The target was a DUF961 domain-containing protein from Eubacteriales.

Target sequence: MSKLVGFRRFTSKKNGKDYCVAEVVTPFNQRELNAGAVGSKTEQVFMPENQYDLLKTSDIGKELQFDYELSGGRAYLVNVTVK

Starting nanobody, numbered sequentially along the chain: EVQLLESGGGLVQPGGSLRLSCAASGFISRFSEMSWVRQAPGKGPEWVSGIIVDDDRTYYADSVQGRFTISRDNSKNTLYLQMNSLRAEDTAVYYCARLGILGPDFPDPDLPPDSRGQGTLVTVSS

The two are predicted to dock like this:
Amino acid sequence: MSKLVGFRRFTSKKNGKDYCVAEVVTPFNQRELNAGAVGSKTEQVFMPENQYDLLKTSDIGKELQFDYELSGGRAYLVNVTVK
Amino acid sequence: EVQLLESGGGLVQPGGSLRLSCAASGFISRFSEMSWVRQAPGKGPEWVSGIIVDDDRTYYADSVQGRFTISRDNSKNTLYLQMNSLRAEDTAVYYCARLGILGPDFPDPDLPPDSRGQGTLVTVSS
């Protein structure tokens, strides 16, 4: 389960490309909890290029679903859905 | 830093079974693939099977489809490969690997895995 807690657009100074990054929270697994973790961890996910305008302020707190394309032993993030 | 340690290799007769384990230390992002890759003597590496950490979706090379099963125990940070109906051509060093999910920030599919273990030898011989 990934809960959206933030997102931002930016242009990279390194390569000039425009990006959209989502900040999501992910629960700690049981091993991490047993080792003393509390709360949730955050991760960043770079949105697919055709979805840079998908996320809205009203989506904060909603669950995201991620779809992958699998080929040649590699996976690529191809679609994000707000639930 | 993720470290991977494979185990469970050995000598087995054709038609036999073997279960490989891969213990991961450190954080594994849900936006990762965990995979098994094998390398037979004198050959290049061959991808065998993968699992998407986010949703546990699995997939297999044609050469092992129906005989091998990949799985994970998220609570122990451990990846498994159950190998059944083993054949002589399955003889190889088997490596566990972690790969980032490709996307706008990581578009090159030819980059090597972020992490790979030292491997465990499987020998299938009469």

All structures and effects on binding were computed, not measured.

## Candidate 1: Gly26→Lys + Pro109→Glu

The binder's Gly26, in CDR1, only grazed target Arg31, and Pro109, in CDR3, had no lasting contact. With both replaced, predicted affinity was essentially unchanged, so the starting design remained the incumbent. Lys26 found no steady partner, while Glu109 formed a salt bridge with target Lys14, which may have done little more than repay the cost of desolvating the charges.

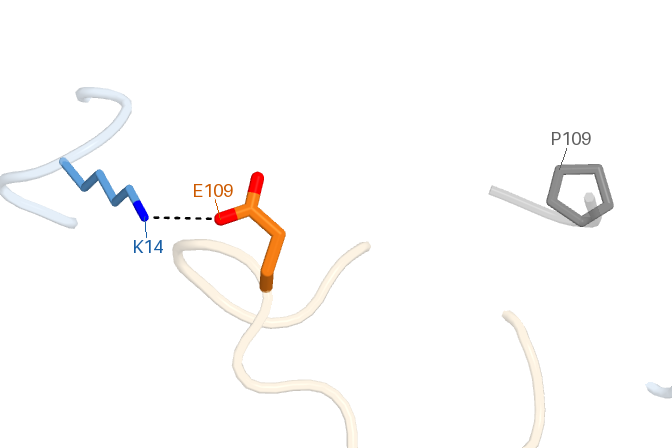
Pro109→Glu beside target Lys14, with the old binder overlaid on the new pose (old side chain gray, new one orange, target residues blue). These views use one predicted model apiece and draw its polar contacts as dashes; the description keeps to bonds found in a majority of the models.

## Candidate 2: Phe31→Pro

In CDR1, Phe31 lay against target Val24, Glu43, Val45 and Phe66. The proline variant was predicted to bind worse. It could not be placed reliably, but proline probably covered this largely hydrophobic strand surface poorly and may have distorted the loop.

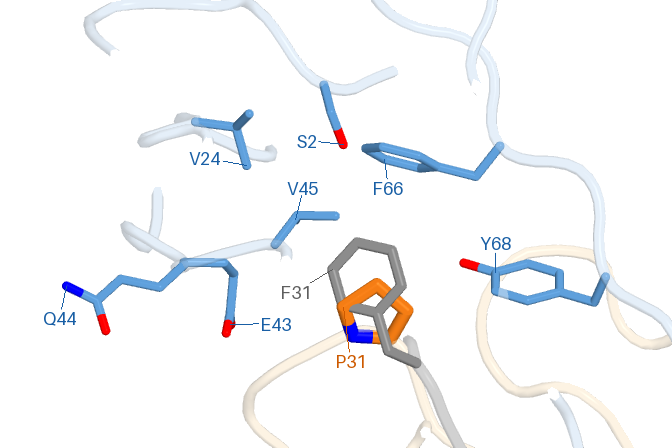
Phe31→Pro among target residues including Val24, Glu43, Val45 and Phe66.

## Candidate 3: Asp54→Thr + Leu102→Gln

Asp54, in CDR2, touched and hydrogen-bonded to target Tyr68. Leu102, in CDR3, rested on target Arg74 and Tyr76 and paired its backbone with those of Ala75 and Leu77. The modelled interaction got weaker. No dependable pose emerged, and either losing the carboxylate or making the leucine site polar could have been responsible.

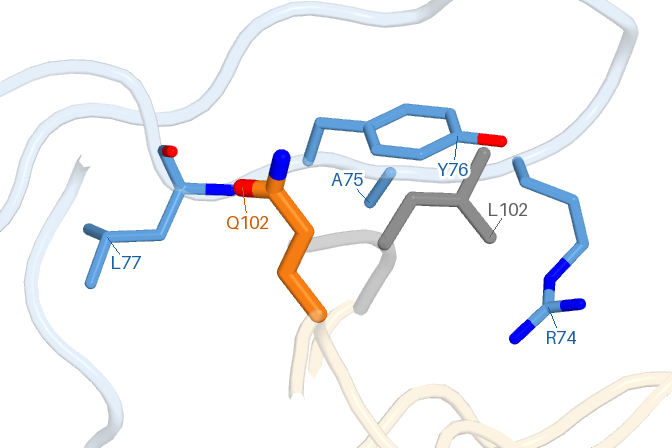
Leu102→Gln alongside target Arg74, Ala75, Tyr76 and Leu77.

## Candidate 4: Ser29→Lys + Arg30→Leu

The binder's Ser29 hydrogen-bonded to target Glu43, while its neighbour Arg30 bonded to target Ser2 and leaned on Thr26. Predicted affinity decreased sharply. The pose was uncertain, but a leucine side chain cannot donate hydrogen bonds, and lysine may have been too long to stand in for serine.

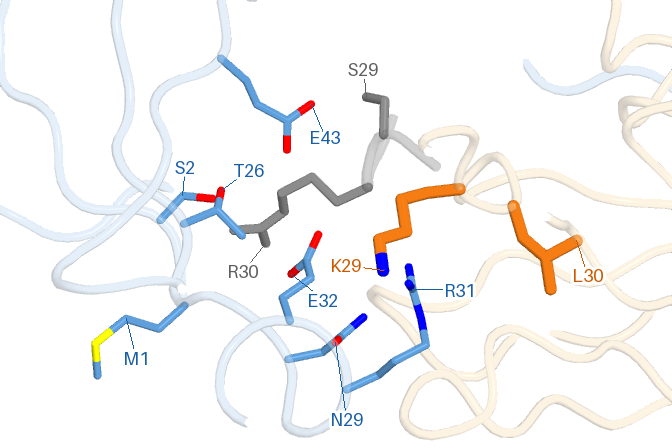
Ser29→Lys + Arg30→Leu overlaid on the earlier pose, near target Ser2, Thr26 and Glu43.

## Candidate 5: Ser29→Lys + Asp54→Val

This pair replaced the binder's hydrogen-bond partners for target Glu43 and Tyr68. By the model, the candidate was less likely to bind. Lost polar contacts were a plausible cause, though there was no trustworthy pose and neither edit was tested alone.

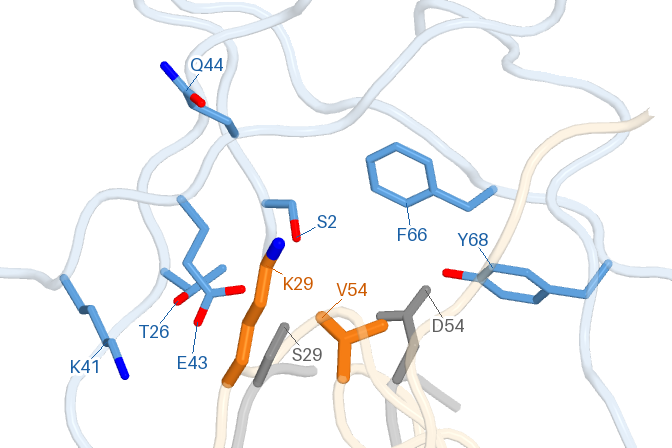
Ser29→Lys + Asp54→Val with target residues including Glu43 and Tyr68.

## Candidate 6: Glu33→Phe + Pro107→Ser

Glu33, in CDR1, hydrogen-bonded to the backbone of target Ala75, whereas Pro107, in CDR3, had no stable partner. This candidate was predicted to bind far better and became the incumbent, carrying both edits forward.

Phe33 settled against target Leu70, Arg74 and Ala75, whose aliphatic surfaces probably suited a ring better than a carboxylate. Ser107 hydrogen-bonded to target Lys17 and, through its own backbone, to Tyr19. Elsewhere, binder Arg30 gained a bond to the backbone of target Val25. Either edit, or both, could have driven the gain.

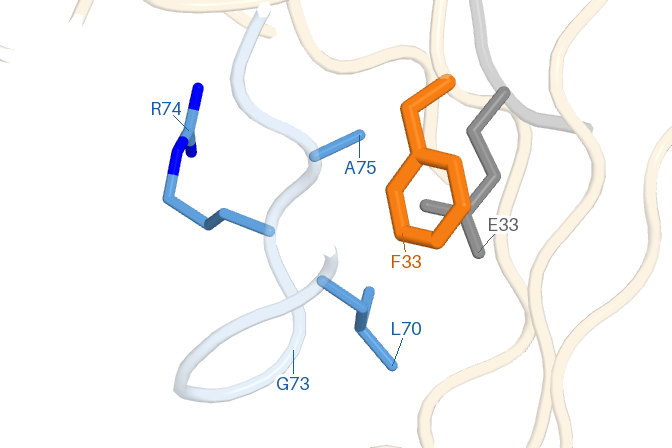
Glu33→Phe facing target Leu70, Gly73, Arg74 and Ala75.

## Candidate 7: Phe27→Asn + Phe33→Tyr

In the incumbent, Phe27 touched target Glu43, and Phe33 covered target Leu70, Arg74 and Ala75. The modelled interaction became much weaker. Asn27 hydrogen-bonded to target Glu32, but Tyr33 lacked the contact with target Arg74, and binder Arg30 let go of target Val25 and Glu43. Added polarity at either site may have unsettled CDR1.

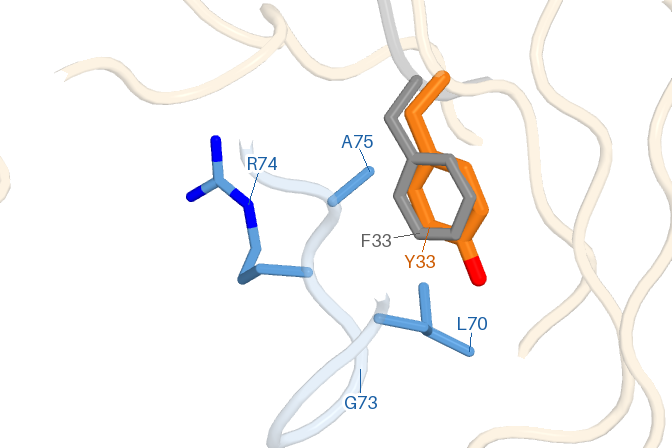
Phe33→Tyr beside target Leu70, Gly73, Arg74 and Ala75.

## Candidate 8: Arg30→Lys + Ser35→Tyr

The binder's Arg30 centred a hydrogen-bond network involving target Met1, Ser2, Val25, Thr26 and Glu43, while its Ser35 just brushed target Gly73. Predicted affinity decreased. Lys30 kept only the Ser2 bond and the packing against Thr26, and Tyr35 made no persistent contact. Lysine probably could not match the spread of donors on a guanidinium group, although the bulky tyrosine may also have contributed.

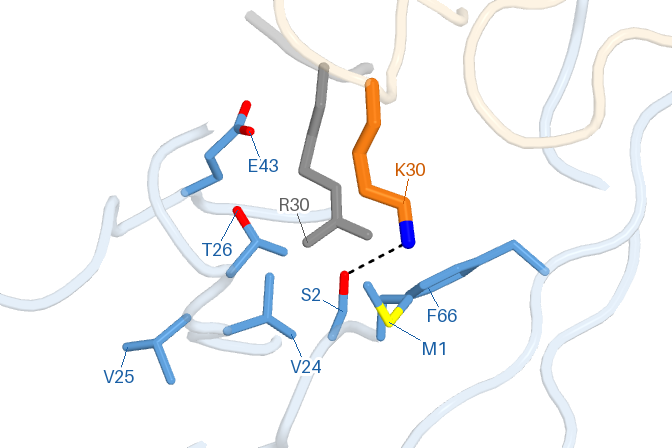
Arg30→Lys near target Met1, Ser2, Val25, Thr26 and Glu43.

## Candidate 9: Asp54→Gly + Leu99→Glu

Binder Asp54 bonded to target Tyr68, and Leu99, in CDR3, lay along target Arg74. The model made this candidate much less likely to bind. Glu99 formed a salt bridge with that arginine, but Gly54 lost hold of the target and binder Arg30 shed part of its network. The new charge pair apparently could not offset those losses.

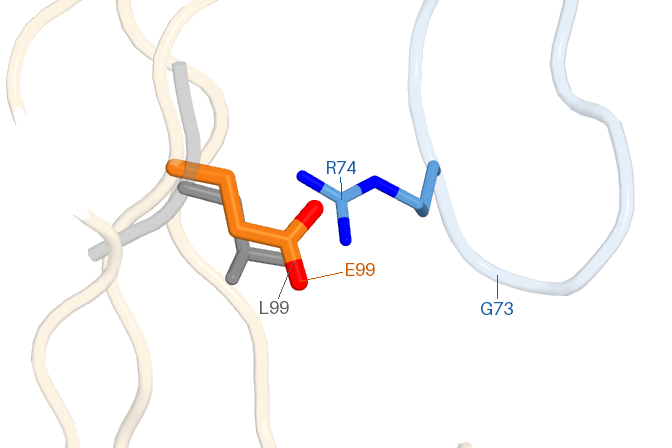
Leu99→Glu next to target Gly73 and Arg74.

## Candidate 10: Phe33→Arg + Gly103→Pro

Binder Phe33 sat on target Leu70, Arg74 and Ala75, while Gly103, in CDR3, scarcely reached target Tyr76 and Leu77. A large decrease in predicted affinity followed. With no reliable pose, one could only suspect that an arginine fitted poorly on a nonpolar patch beside the target's own Arg74.

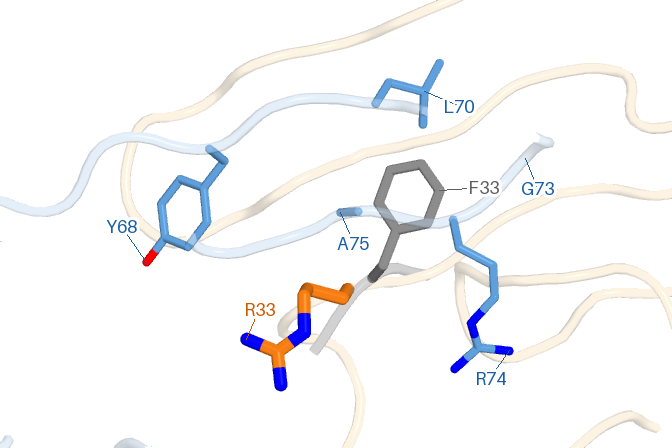
Phe33→Arg overlaid on the earlier pose, near target Leu70, Arg74 and Ala75.

## Candidate 11: Phe33→Ile

Here only the binder's ring over target Leu70, Arg74 and Ala75 was replaced. The candidate was predicted to bind worse. Of those partners, Ile33 reached only Ala75, suggesting that hydrophobicity was not enough and the site needed the breadth of a phenyl ring.

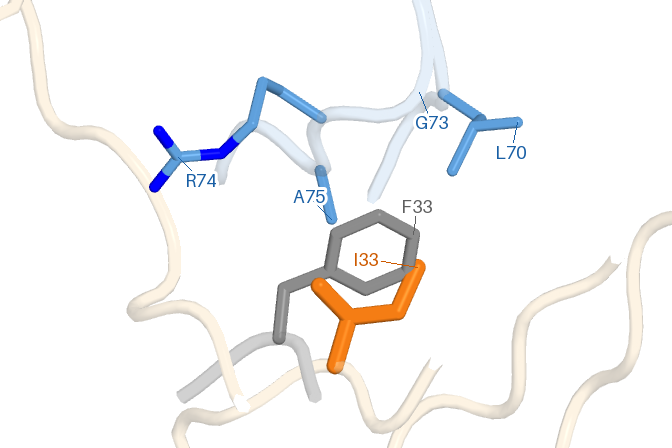
Phe33→Ile with target Leu70, Gly73, Arg74 and Ala75.

## Candidate 12: Gly103→Pro

The binder glycine that skimmed target Tyr76 and Leu77 was now changed alone. The modelled interaction got stronger, and this candidate became the incumbent.

Pro103 nestled against target Phe46 and Pro48. Nearby, binder Pro104 gained target Tyr76 and Val78, and binder Phe106 gained target Tyr19, although Leu102 gave up its backbone bond to target Ala75. Proline likely added nonpolar surface and stiffened CDR3 in a useful shape. This also pointed to Phe33→Arg as the liability in candidate 10.

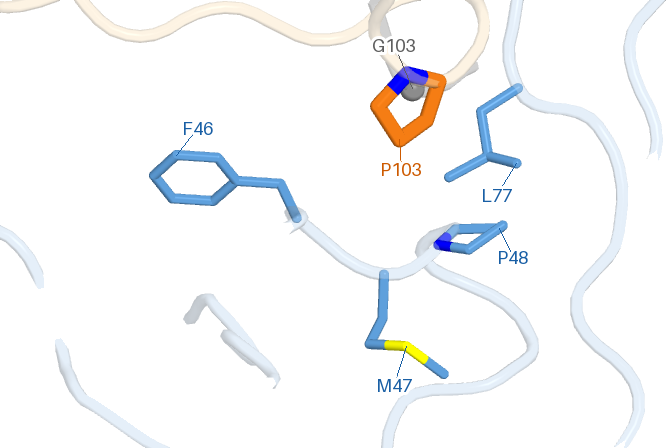
Gly103→Pro among target Phe46, Met47, Pro48 and Leu77.

## Candidate 13: Phe33→Glu + Ile101→Trp

Binder Phe33 still covered the patch around target Leu70, and Ile101, in CDR3, fitted against target Tyr68, Ala75, Tyr76 and Leu77. This pair was predicted to bind far worse. No convincing pose was found. Restoring glutamate presumably forfeited the ring's packing, and tryptophan may have overfilled the isoleucine's site.

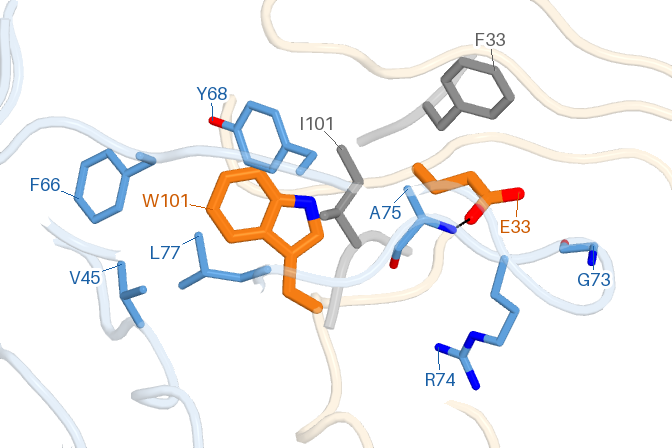
Phe33→Glu + Ile101→Trp near target Tyr68, Arg74, Ala75 and Leu77.

## Candidate 14: Phe33→Ile + Asp110→Tyr

The isoleucine edit returned alongside a change to binder Asp110, which formed a salt bridge with target Lys14. Predicted affinity fell steeply. Ile33 again touched only target Ala75, and Tyr110 had no steady partner. Losing the salt bridge probably compounded the poorer packing, though the incumbent had changed since isoleucine was tried alone.

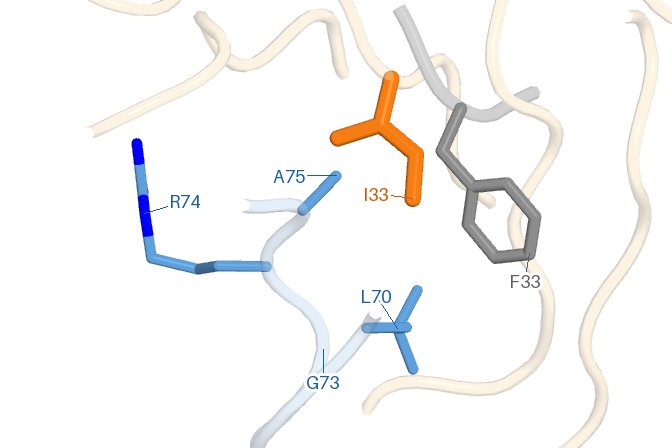
Phe33→Ile opposite target Leu70, Gly73, Arg74 and Ala75.

## Candidate 15: Asp54→Trp

The binder aspartate that touched and hydrogen-bonded to target Tyr68 was replaced on its own. Binding became far less likely, by the model. Trp54 lay against target Ser2 and Phe66 instead, and binder Arg30 lost its bonds to target Met1 and Ser2. The indole seemed both to sacrifice the Tyr68 bond and to crowd the arginine's site.

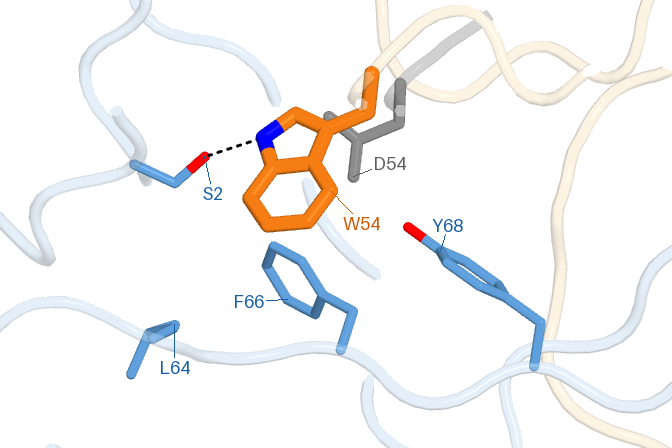
Asp54→Trp with target Ser2, Leu64, Phe66 and Tyr68.

## Candidate 16: Asp54→Gly + Pro104→Asp

Binder Asp54 engaged target Tyr68, and binder Pro104 rested on target Tyr76 and Val78. The modelled interaction weakened greatly, leaving the incumbent in place. Gly54 again made no lasting contact, Asp104 came close to target Glu49, and binder Ser107 lost its bond to target Lys17. Charge repulsion and the missing hydrogen bonds may both have mattered.

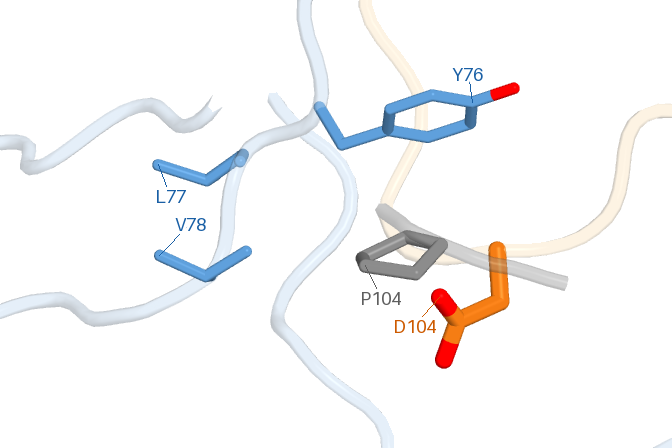
Pro104→Asp beside target Tyr76, Leu77 and Val78.

## The overall picture

The best design in the series was candidate 12, carrying Glu33→Phe + Gly103→Pro + Pro107→Ser. It was predicted to bind far better than the start, with a confidently modelled interface.

Final sequence: EVQLLESGGGLVQPGGSLRLSCAASGFISRFSFMSWVRQAPGKGPEWVSGIIVDDDRTYYADSVQGRFTISRDNSKNTLYLQMNSLRAEDTAVYYCARLGILPPDFSDPDLPPDSRGQGTLVTVSS

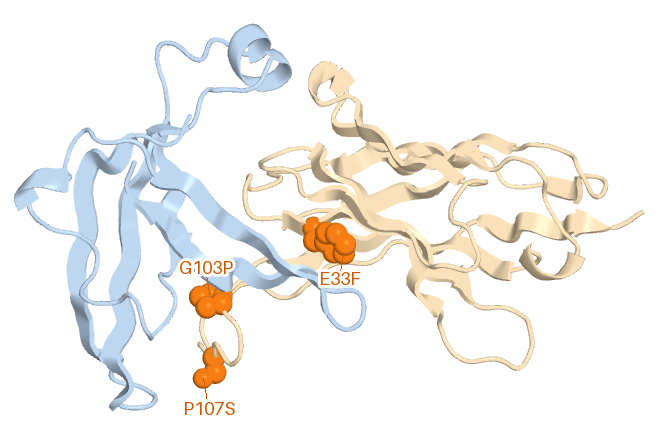
The whole final complex, with the target pale blue, the binder pale orange and the side chains that differ from the start as orange spheres.

The predictions favored well-fitted nonpolar side chains on the target's strands. The clearest cases were binder Phe33 on target Leu70, Arg74 and Ala75, and binder Pro103 on target Phe46 and the adjoining Pro48. They also favored keeping binder Phe31 and, on the weaker evidence of paired edits, Phe27, Ile101, Leu102 and Pro104.

Around that packing, they favored specific polar partners, notably a small hydrogen-bonding Asp54 for target Tyr68. Paired edits suggested similar roles for Arg30 at the target's N-terminus, Ser29 at target Glu43, Ser107 at target Lys17 and Asp110 at target Lys14.

On the binder, the predictions argued against charged or smaller residues at 33, proline at 31, bulk or loss of the carboxylate at 54, and probably an acid at 104. Neither candidate that introduced a salt bridge increased predicted affinity, so the model favored filling nonpolar patches while preserving the polar network around them.